User: The target is an ASCH domain-containing protein from Prevotellaceae: MKVLTLSIKQKWFDEILAGTKKQEFREIRPNTQKKYCELDEEGYCKEKGGVLIPRHYDAIKFLTGAYTGKRPWALVEVKDARIELVCDENGNNIAYEQDGEPYFEAQAVYELGKVIDKHVKRH

The starting minibinder is: MSDEERIRELLTELARRAGKAEKPAEFSGQAQFARLAKLLVKTHSDEEIYELFREYFEAYGVPEQIFENALSFLAMVLARDRRRLQ

The two are predicted to dock like this:
């Protein structure tokens, strides 16, 4: 089982446990492309039919709380994943340059399923 | 395959993908823009490259907003490649 590990604030963690948070969004920058996207031999995010190909994960392990001891966590099913380009208020793609290379601003979108397992400490 | 054949293959695929998109968020082409620019910058002016992209995008019915976003991104790629040729 392929698992993506992410830190999340307590408020959103609580919503995951309650079943009210159905989607997770993660900004994609050049240094995180490999985490969210399949990459080609030139280091670009792979595309199929003009659509960016997300790296496959079966679940996300969300961690919250202070970075001391065992952090509370929830293992959550990923029902679907996609990469979306981020657009401005007019619907235009947002482009930027890093180290002389142009990129479109993008985010990973995960459709969340059931909580598979959890570890929730009492306060 | 010749550079000309590769350019036509990449442009055709890029325009086909762009023509299927309904909004800019559904179409990227980052790698294809970079590959096309490398093949074109040494033998074509920027104007010739824009005219070539327009020809293909119009042939595949690419929506105007998607085309404008693509040209804006292409301009960034060409500027990068022109600087690196110096």
């Amino acid at each position: 089982m392929k698992v993506l590990t992410l830190s999340i604030k307590q408020k959103w963690f609580d919503e995951i446990l309650a079943g009210t948070k159905k989607q997770e969004f993660r900004e994609i920058r050049p240094n995180t492309q490999k985490k969210y996207c399949e990459l080609d031999e030139e280091g670009y995010c792979k595309e199929k039919g003009g659509v960016l190909i997300p790296r496959h994960y079966d679940a996300i392990k969300f961690l919250t709380g202070a970075y001391t001891g065992k952090r509370p966590w929830a293992l959550v099913e990923v029902k679907d994943a996609r990469i979306e380009l981020v657009c401005d208020e007019n619907g235009n793609n947002i482009a930027y340059e890093q180290d002389g290379e142009p990129y479109f601003e993008a985010q990973a979108v995960y459709e969340l399923g059931k909580v598979i397992d959890k570890h929730v400490k009492r306060h | 395959m010749s550079d000309e054949e590769r350019i036509r293959e990449l442009l055709t695929e890029l325009a086909r993908r762009a023509g299927k998109a309904e909004k800019p968020a559904e179409f990227s082409g980052q790698a294809q823009f970079a590959r096309l620019a490398k093949l074109l910058v040494k033998t074509h002016s920027d104007e010739e490259i824009y005219e070539l992209f327009r020809e293909y995008f119009e042939a595949y019915g690419v929506p105007e907003q998607i085309f404008e976003n693509a040209l804006s991104f292409l301009a960034m790629v060409l500027a990068r490649d022109r600087r690196r040729l110096q």

Where do they meet?

Advisor: The binder's helix 4 lies along target Asn90 to Phe104, while helices 1 and 2 and their connecting loop mostly face target Asp40 to Leu52. All structures and binding changes here are computed, and none is confirmed by measurement. Each trial is compared with the parent sequence, the best design so far.

User: Does p.Phe73Leu leave binding unchanged?

Advisor: No, predicted binding drops sharply. In helix 4, phenylalanine rests against target Ala95, Pro102, Tyr103 and Phe104. With leucine, the binder cannot be reliably placed, perhaps because the shorter side chain cannot span this patch.

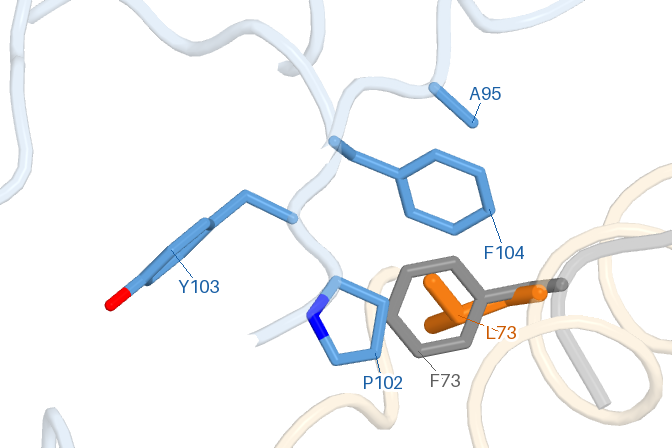
The p.Phe73Leu swap, old side chain gray and new orange, with target Ala95, Pro102, Tyr103 and Phe104 in blue. In every panel, a dashed line is a polar contact in that particular model; some don't hold up in repeat predictions, and the text doesn't count them.

User: True or false: p.Arg17Gln is predicted to bind less tightly than the parent sequence.

Advisor: False; modelled binding is tighter, and the swap is kept. This helix 1 position gives up a salt bridge to target Glu47, stays against Gly49 and Gly50, and gains a hydrogen bond to the Gly50 backbone. A neutral amide may suit that glycine loop better.

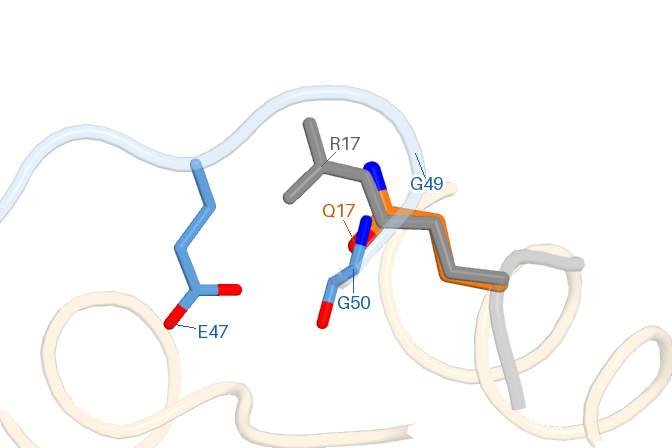
The p.Arg17Gln swap beside target Glu47, Gly49 and Gly50.

User: State how p.Asn69Asp alters the interaction.

Advisor: The predicted interaction is diminished. In helix 4, asparagine hydrogen-bonds to target Asn92 and the Asn93 backbone. Aspartate, whose side chain cannot donate hydrogen bonds, engages only Asn93, and binder Gln17 loses target Gly50.

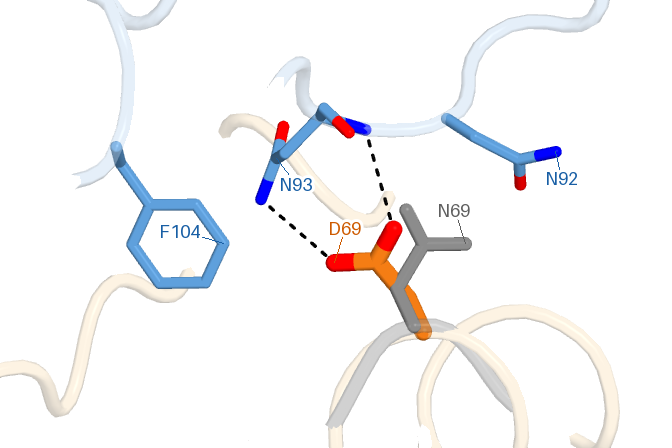
The p.Asn69Asp swap beside target Asn92 and Asn93.

User: If built, would p.Met76Leu beat the parent sequence?

Advisor: Probably not; it is predicted to fall short. This helix 4 methionine lies across target Ala95, Tyr96 and Pro102. Leucine misses Tyr96, suggesting that its branched shape fits less well.

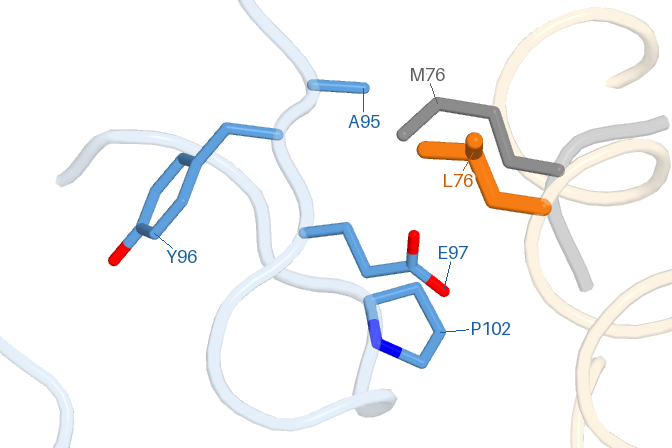
The p.Met76Leu swap beside target Ala95, Tyr96 and Pro102.

User: What does p.Met76Phe do to affinity?

Advisor: It lowers predicted affinity. The ring keeps methionine's partners and adds target Glu97, but contacts shift elsewhere, with binder Pro24 losing its bond to target Asn93. Flexible methionine may settle here more easily than either replacement.

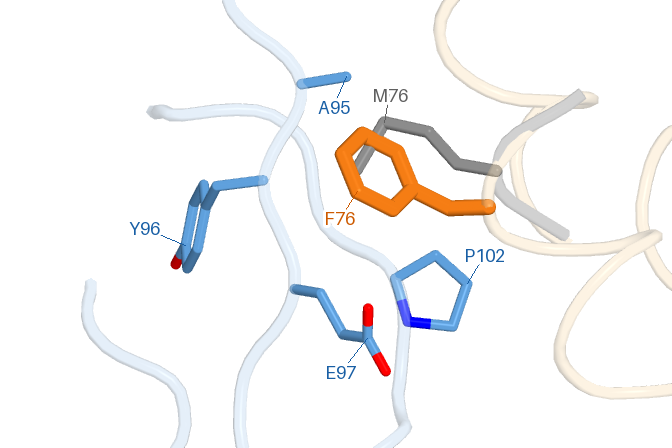
The p.Met76Phe swap beside target Ala95, Tyr96, Glu97 and Pro102.

User: Does p.Ser28Phe leave binding unchanged?

Advisor: No, computed binding falls steeply. This loop serine hydrogen-bonds to target Glu47, pairs backbones with Gly50, and nestles against Leu52 and Leu85. Phenylalanine yields no dependable arrangement, possibly for lack of room.

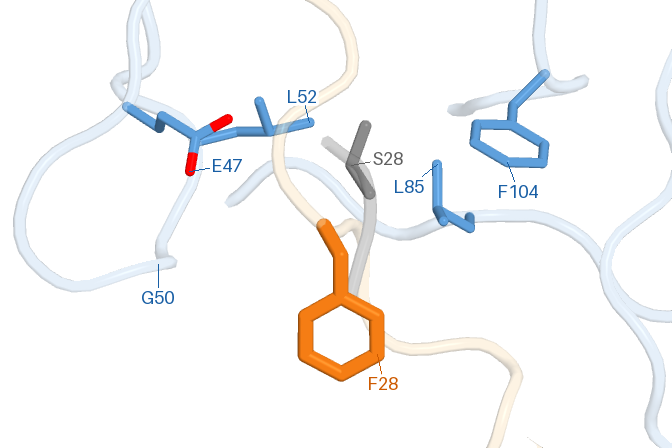
The p.Ser28Phe swap beside target Glu47, Gly50, Leu52 and Leu85.

User: True or false: p.Glu26Met weakens predicted binding.

Advisor: True, it is expected to bind less tightly. Either residue in this loop only grazes target Gly50 and Val51, with methionine also brushing Ile83 and Glu84. Mixed gains and losses elsewhere offer no clear explanation.

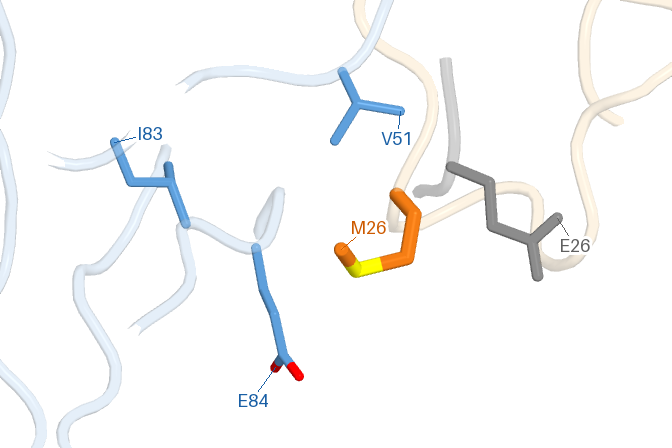
The p.Glu26Met swap beside target Val51, Ile83 and Glu84.

User: How does p.Val77Met alter the interaction?

Advisor: The modelled interaction is enhanced, and the swap joins the parent sequence. Both residues touch target Pro102 from helix 4, but binder Arg80 now also leans on target Glu101 and Pro102. The benefit may come through that neighbor, despite some losses elsewhere.

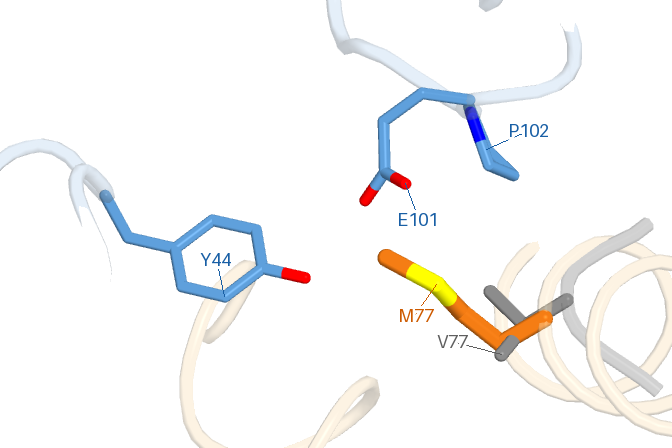
The p.Val77Met swap beside target Tyr44, Glu101 and Pro102.

User: Would p.Arg80Asn outdo the parent sequence?

Advisor: Probably not; its predicted binding is far weaker. From helix 4, arginine makes a salt bridge with target Glu101, hydrogen-bonds to Tyr44 and touches Pro102. Short, neutral asparagine reaches only target Gly100.

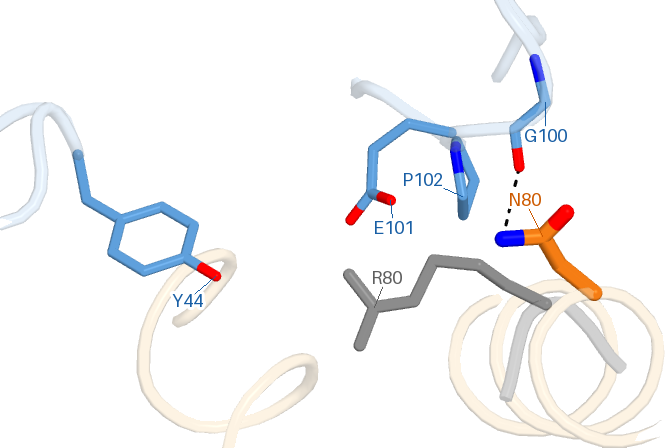
The p.Arg80Asn swap beside target Tyr44, Gly100, Glu101 and Pro102.

User: What does p.Gln30Arg do to affinity?

Advisor: It raises computed affinity and is carried forward. This helix 2 position keeps its backbone bond to target Glu47 and trades a hydrogen bond to the Phe104 backbone for one to Pro102's. Arginine also lies against target Tyr44 and Tyr103 and forms a salt bridge with Glu101, so length and charge probably both help.

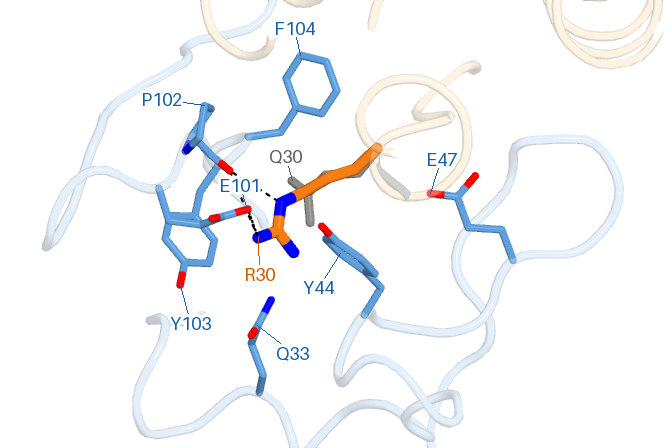
The p.Gln30Arg swap beside target Tyr44, Glu101, Pro102 and Tyr103.

User: Does p.Gln32Met leave binding unchanged?

Advisor: Yes, predicted binding is about the same, so the parent sequence stays. This helix 2 glutamine only skims target Glu47, and methionine finds no lasting partner.

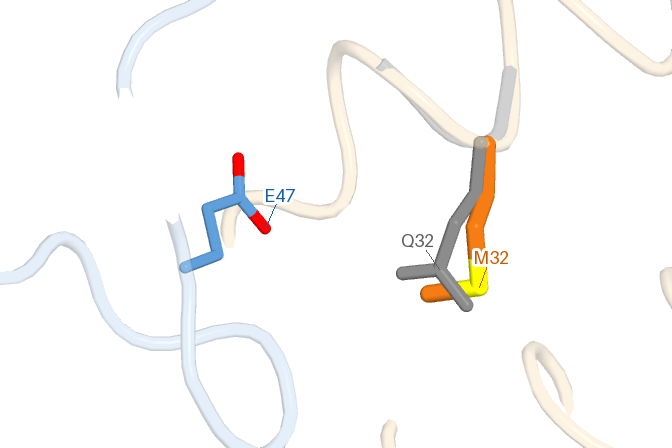
The p.Gln32Met swap beside target Glu47.

User: True or false: p.Ser28Gln is expected to bind less tightly.

Advisor: True, modelled binding weakens. Glutamine bonds to the backbones of target Leu52 and Ile83, but serine's bonds to target Glu47 and Gly50 disappear. Binder Gly29 and Arg30 also lose their backbone bonds to Glu47, suggesting that a larger residue displaces the loop.

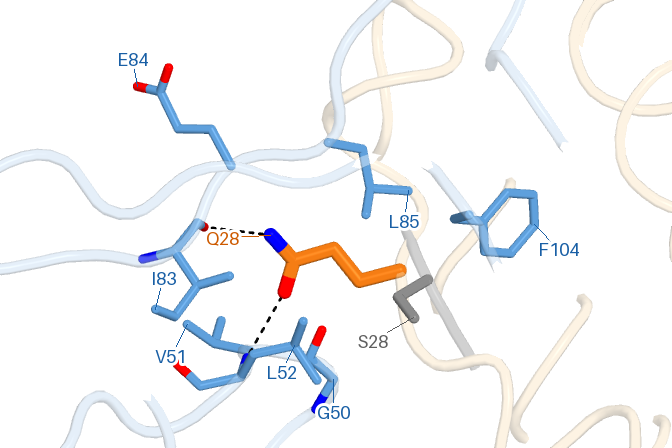
The p.Ser28Gln swap beside target Gly50, Leu52, Ile83 and Leu85.

User: State how p.Arg80Asn alters the interaction now that the binder carries Arg30.

Advisor: The predicted interaction is again diminished, though less severely. Asparagine now hydrogen-bonds to target Glu101 as well as the Gly100 backbone, but still lacks the salt bridge and the bond to Tyr44.

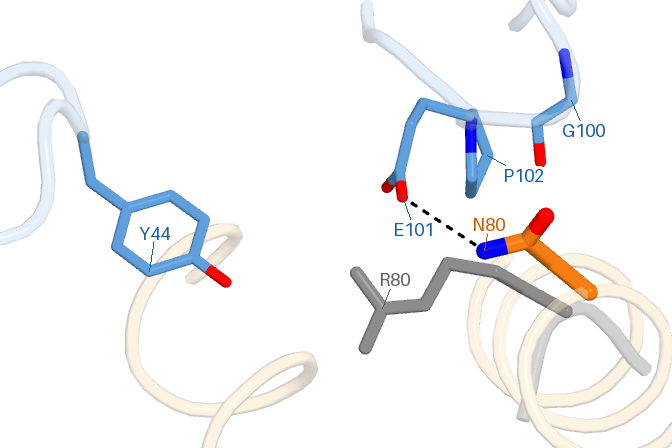
The p.Arg80Asn swap beside target Tyr44, Gly100 and Glu101.

User: If built, would p.Phe27Lys beat the parent sequence?

Advisor: Probably not; they are predicted to be about even, and the swap is dropped. Either loop residue only brushes target Gly50, Leu85 and Asn93. Some hydrogen bonds to target Asn92 and Asn93 vanish elsewhere without evident cost.

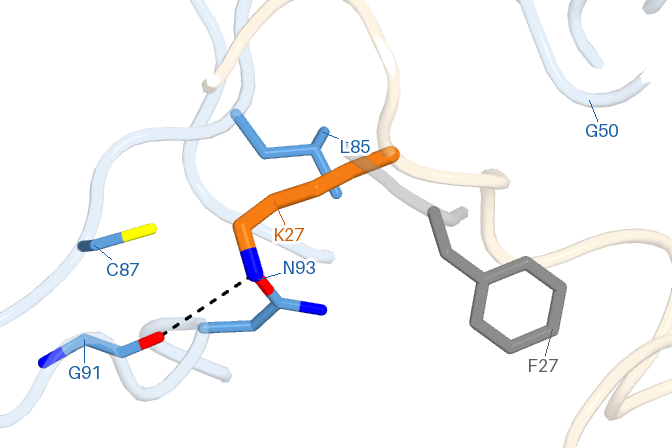
The p.Phe27Lys swap beside target Gly50, Leu85 and Asn93.

User: What does p.Phe73Asp do to affinity?

Advisor: It greatly lowers predicted affinity, and no trustworthy bound structure emerges. A short, charged side chain probably cannot replace the ring on the largely nonpolar patch around target Phe104.

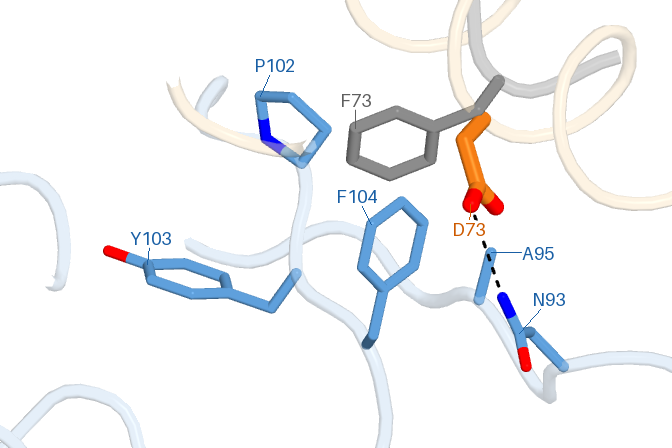
The p.Phe73Asp swap beside target Ala95, Pro102, Tyr103 and Phe104.

User: Does p.Ala31Tyr leave binding unchanged?

Advisor: No, modelled binding is much weaker. Both residues touch target Tyr44 from helix 2, but with tyrosine, binder Arg35 loses its salt bridge to target Asp40. The extra bulk may push the helix out of place.

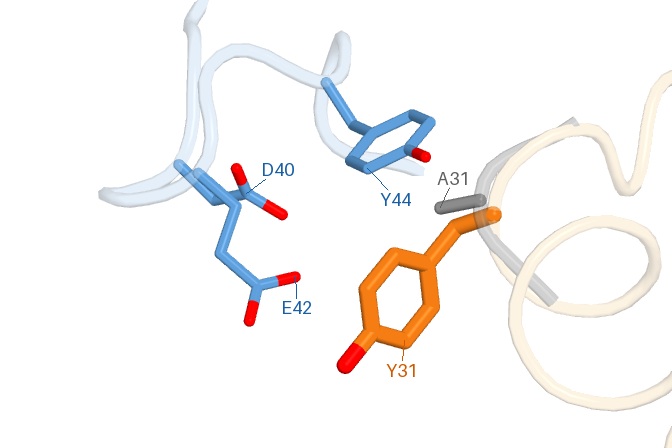
The p.Ala31Tyr swap beside target Asp40, Glu42 and Tyr44.

User: True or false: p.Phe73Arg weakens predicted binding.

Advisor: False; computed binding is roughly equal, and the parent sequence keeps phenylalanine. Of the ring's partners, arginine retains only target Phe104, but it adds a hydrogen bond to Asn93 while the binder's loop contacts rearrange. Its reach may allow compensation unavailable to leucine or aspartate.

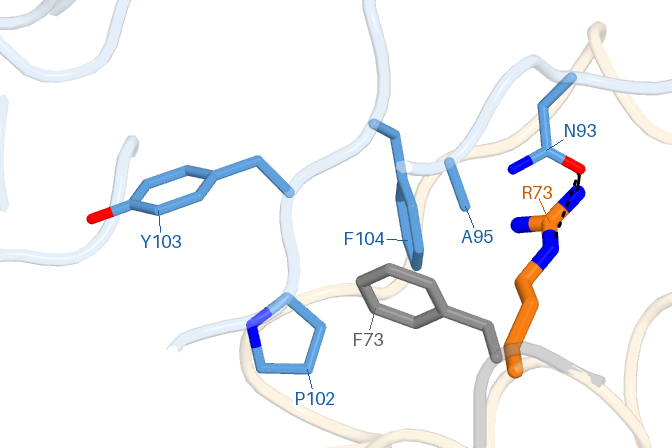
The p.Phe73Arg swap beside target Asn93 and Phe104.

User: How does p.Arg80Gln alter the interaction?

Advisor: The predicted interaction is diminished. Glutamine touches only target Gly100, giving up Tyr44, Glu101 and Pro102, and binder Arg83 loses its salt bridge to target Glu97. Neither amide seems able to replace arginine's charge and length.

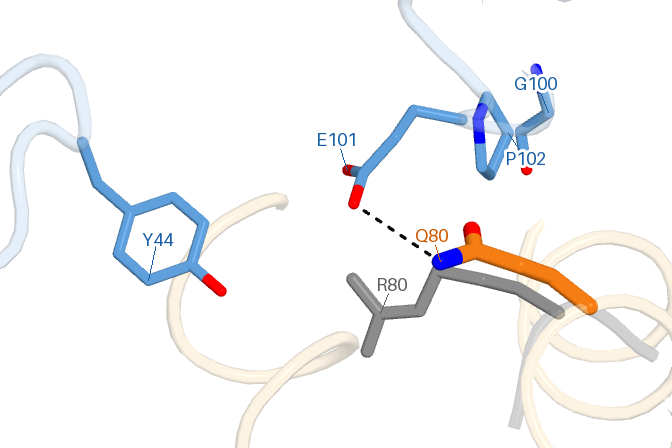
The p.Arg80Gln swap beside target Tyr44, Gly100, Glu101 and Pro102.

User: Which design is best overall?

Advisor: The one carrying p.Arg17Gln, p.Val77Met and p.Gln30Arg, predicted to bind far better than the start, with a confidently modelled interface: MSDEERIRELLTELARQAGKAEKPAEFSGRAQFARLAKLLVKTHSDEEIYELFREYFEAYGVPEQIFENALSFLAMMLARDRRRLQ

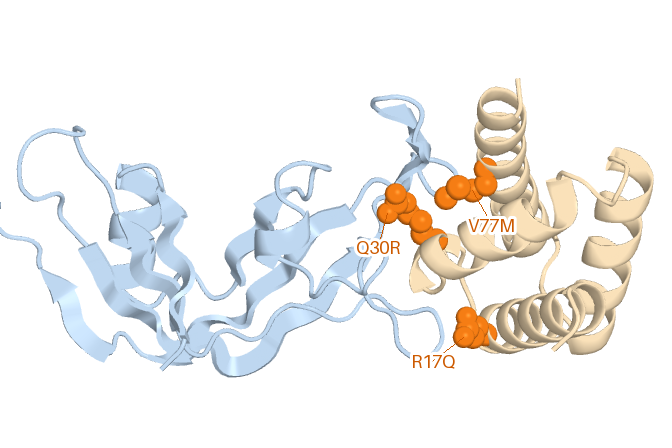
The final complex, target pale blue and binder pale orange, with changed side chains as orange spheres.

User: What does this target want from a binder?

Advisor: The predictions favor long, positive side chains facing target Glu101 and Tyr44, supplied by binder Arg30 and Arg80. Over the patch around target Pro102, they favor flexible methionines at binder positions 76 and 77 and a large residue at 73, where phenylalanine and arginine fare similarly. Neutral amides suit binder position 17, against the target's glycine loop, and 69, against target Asn92 and Asn93.

They also favor keeping binder Ser28 and Ala31 small. Binder positions 27 and 32 tolerate the swaps tried, although methionine at 26 shows that light contact does not guarantee tolerance. The changes to avoid are bulk at 28 or 31, shorter residues at 73 or 80, aspartate at 69, and leucine or phenylalanine at 76.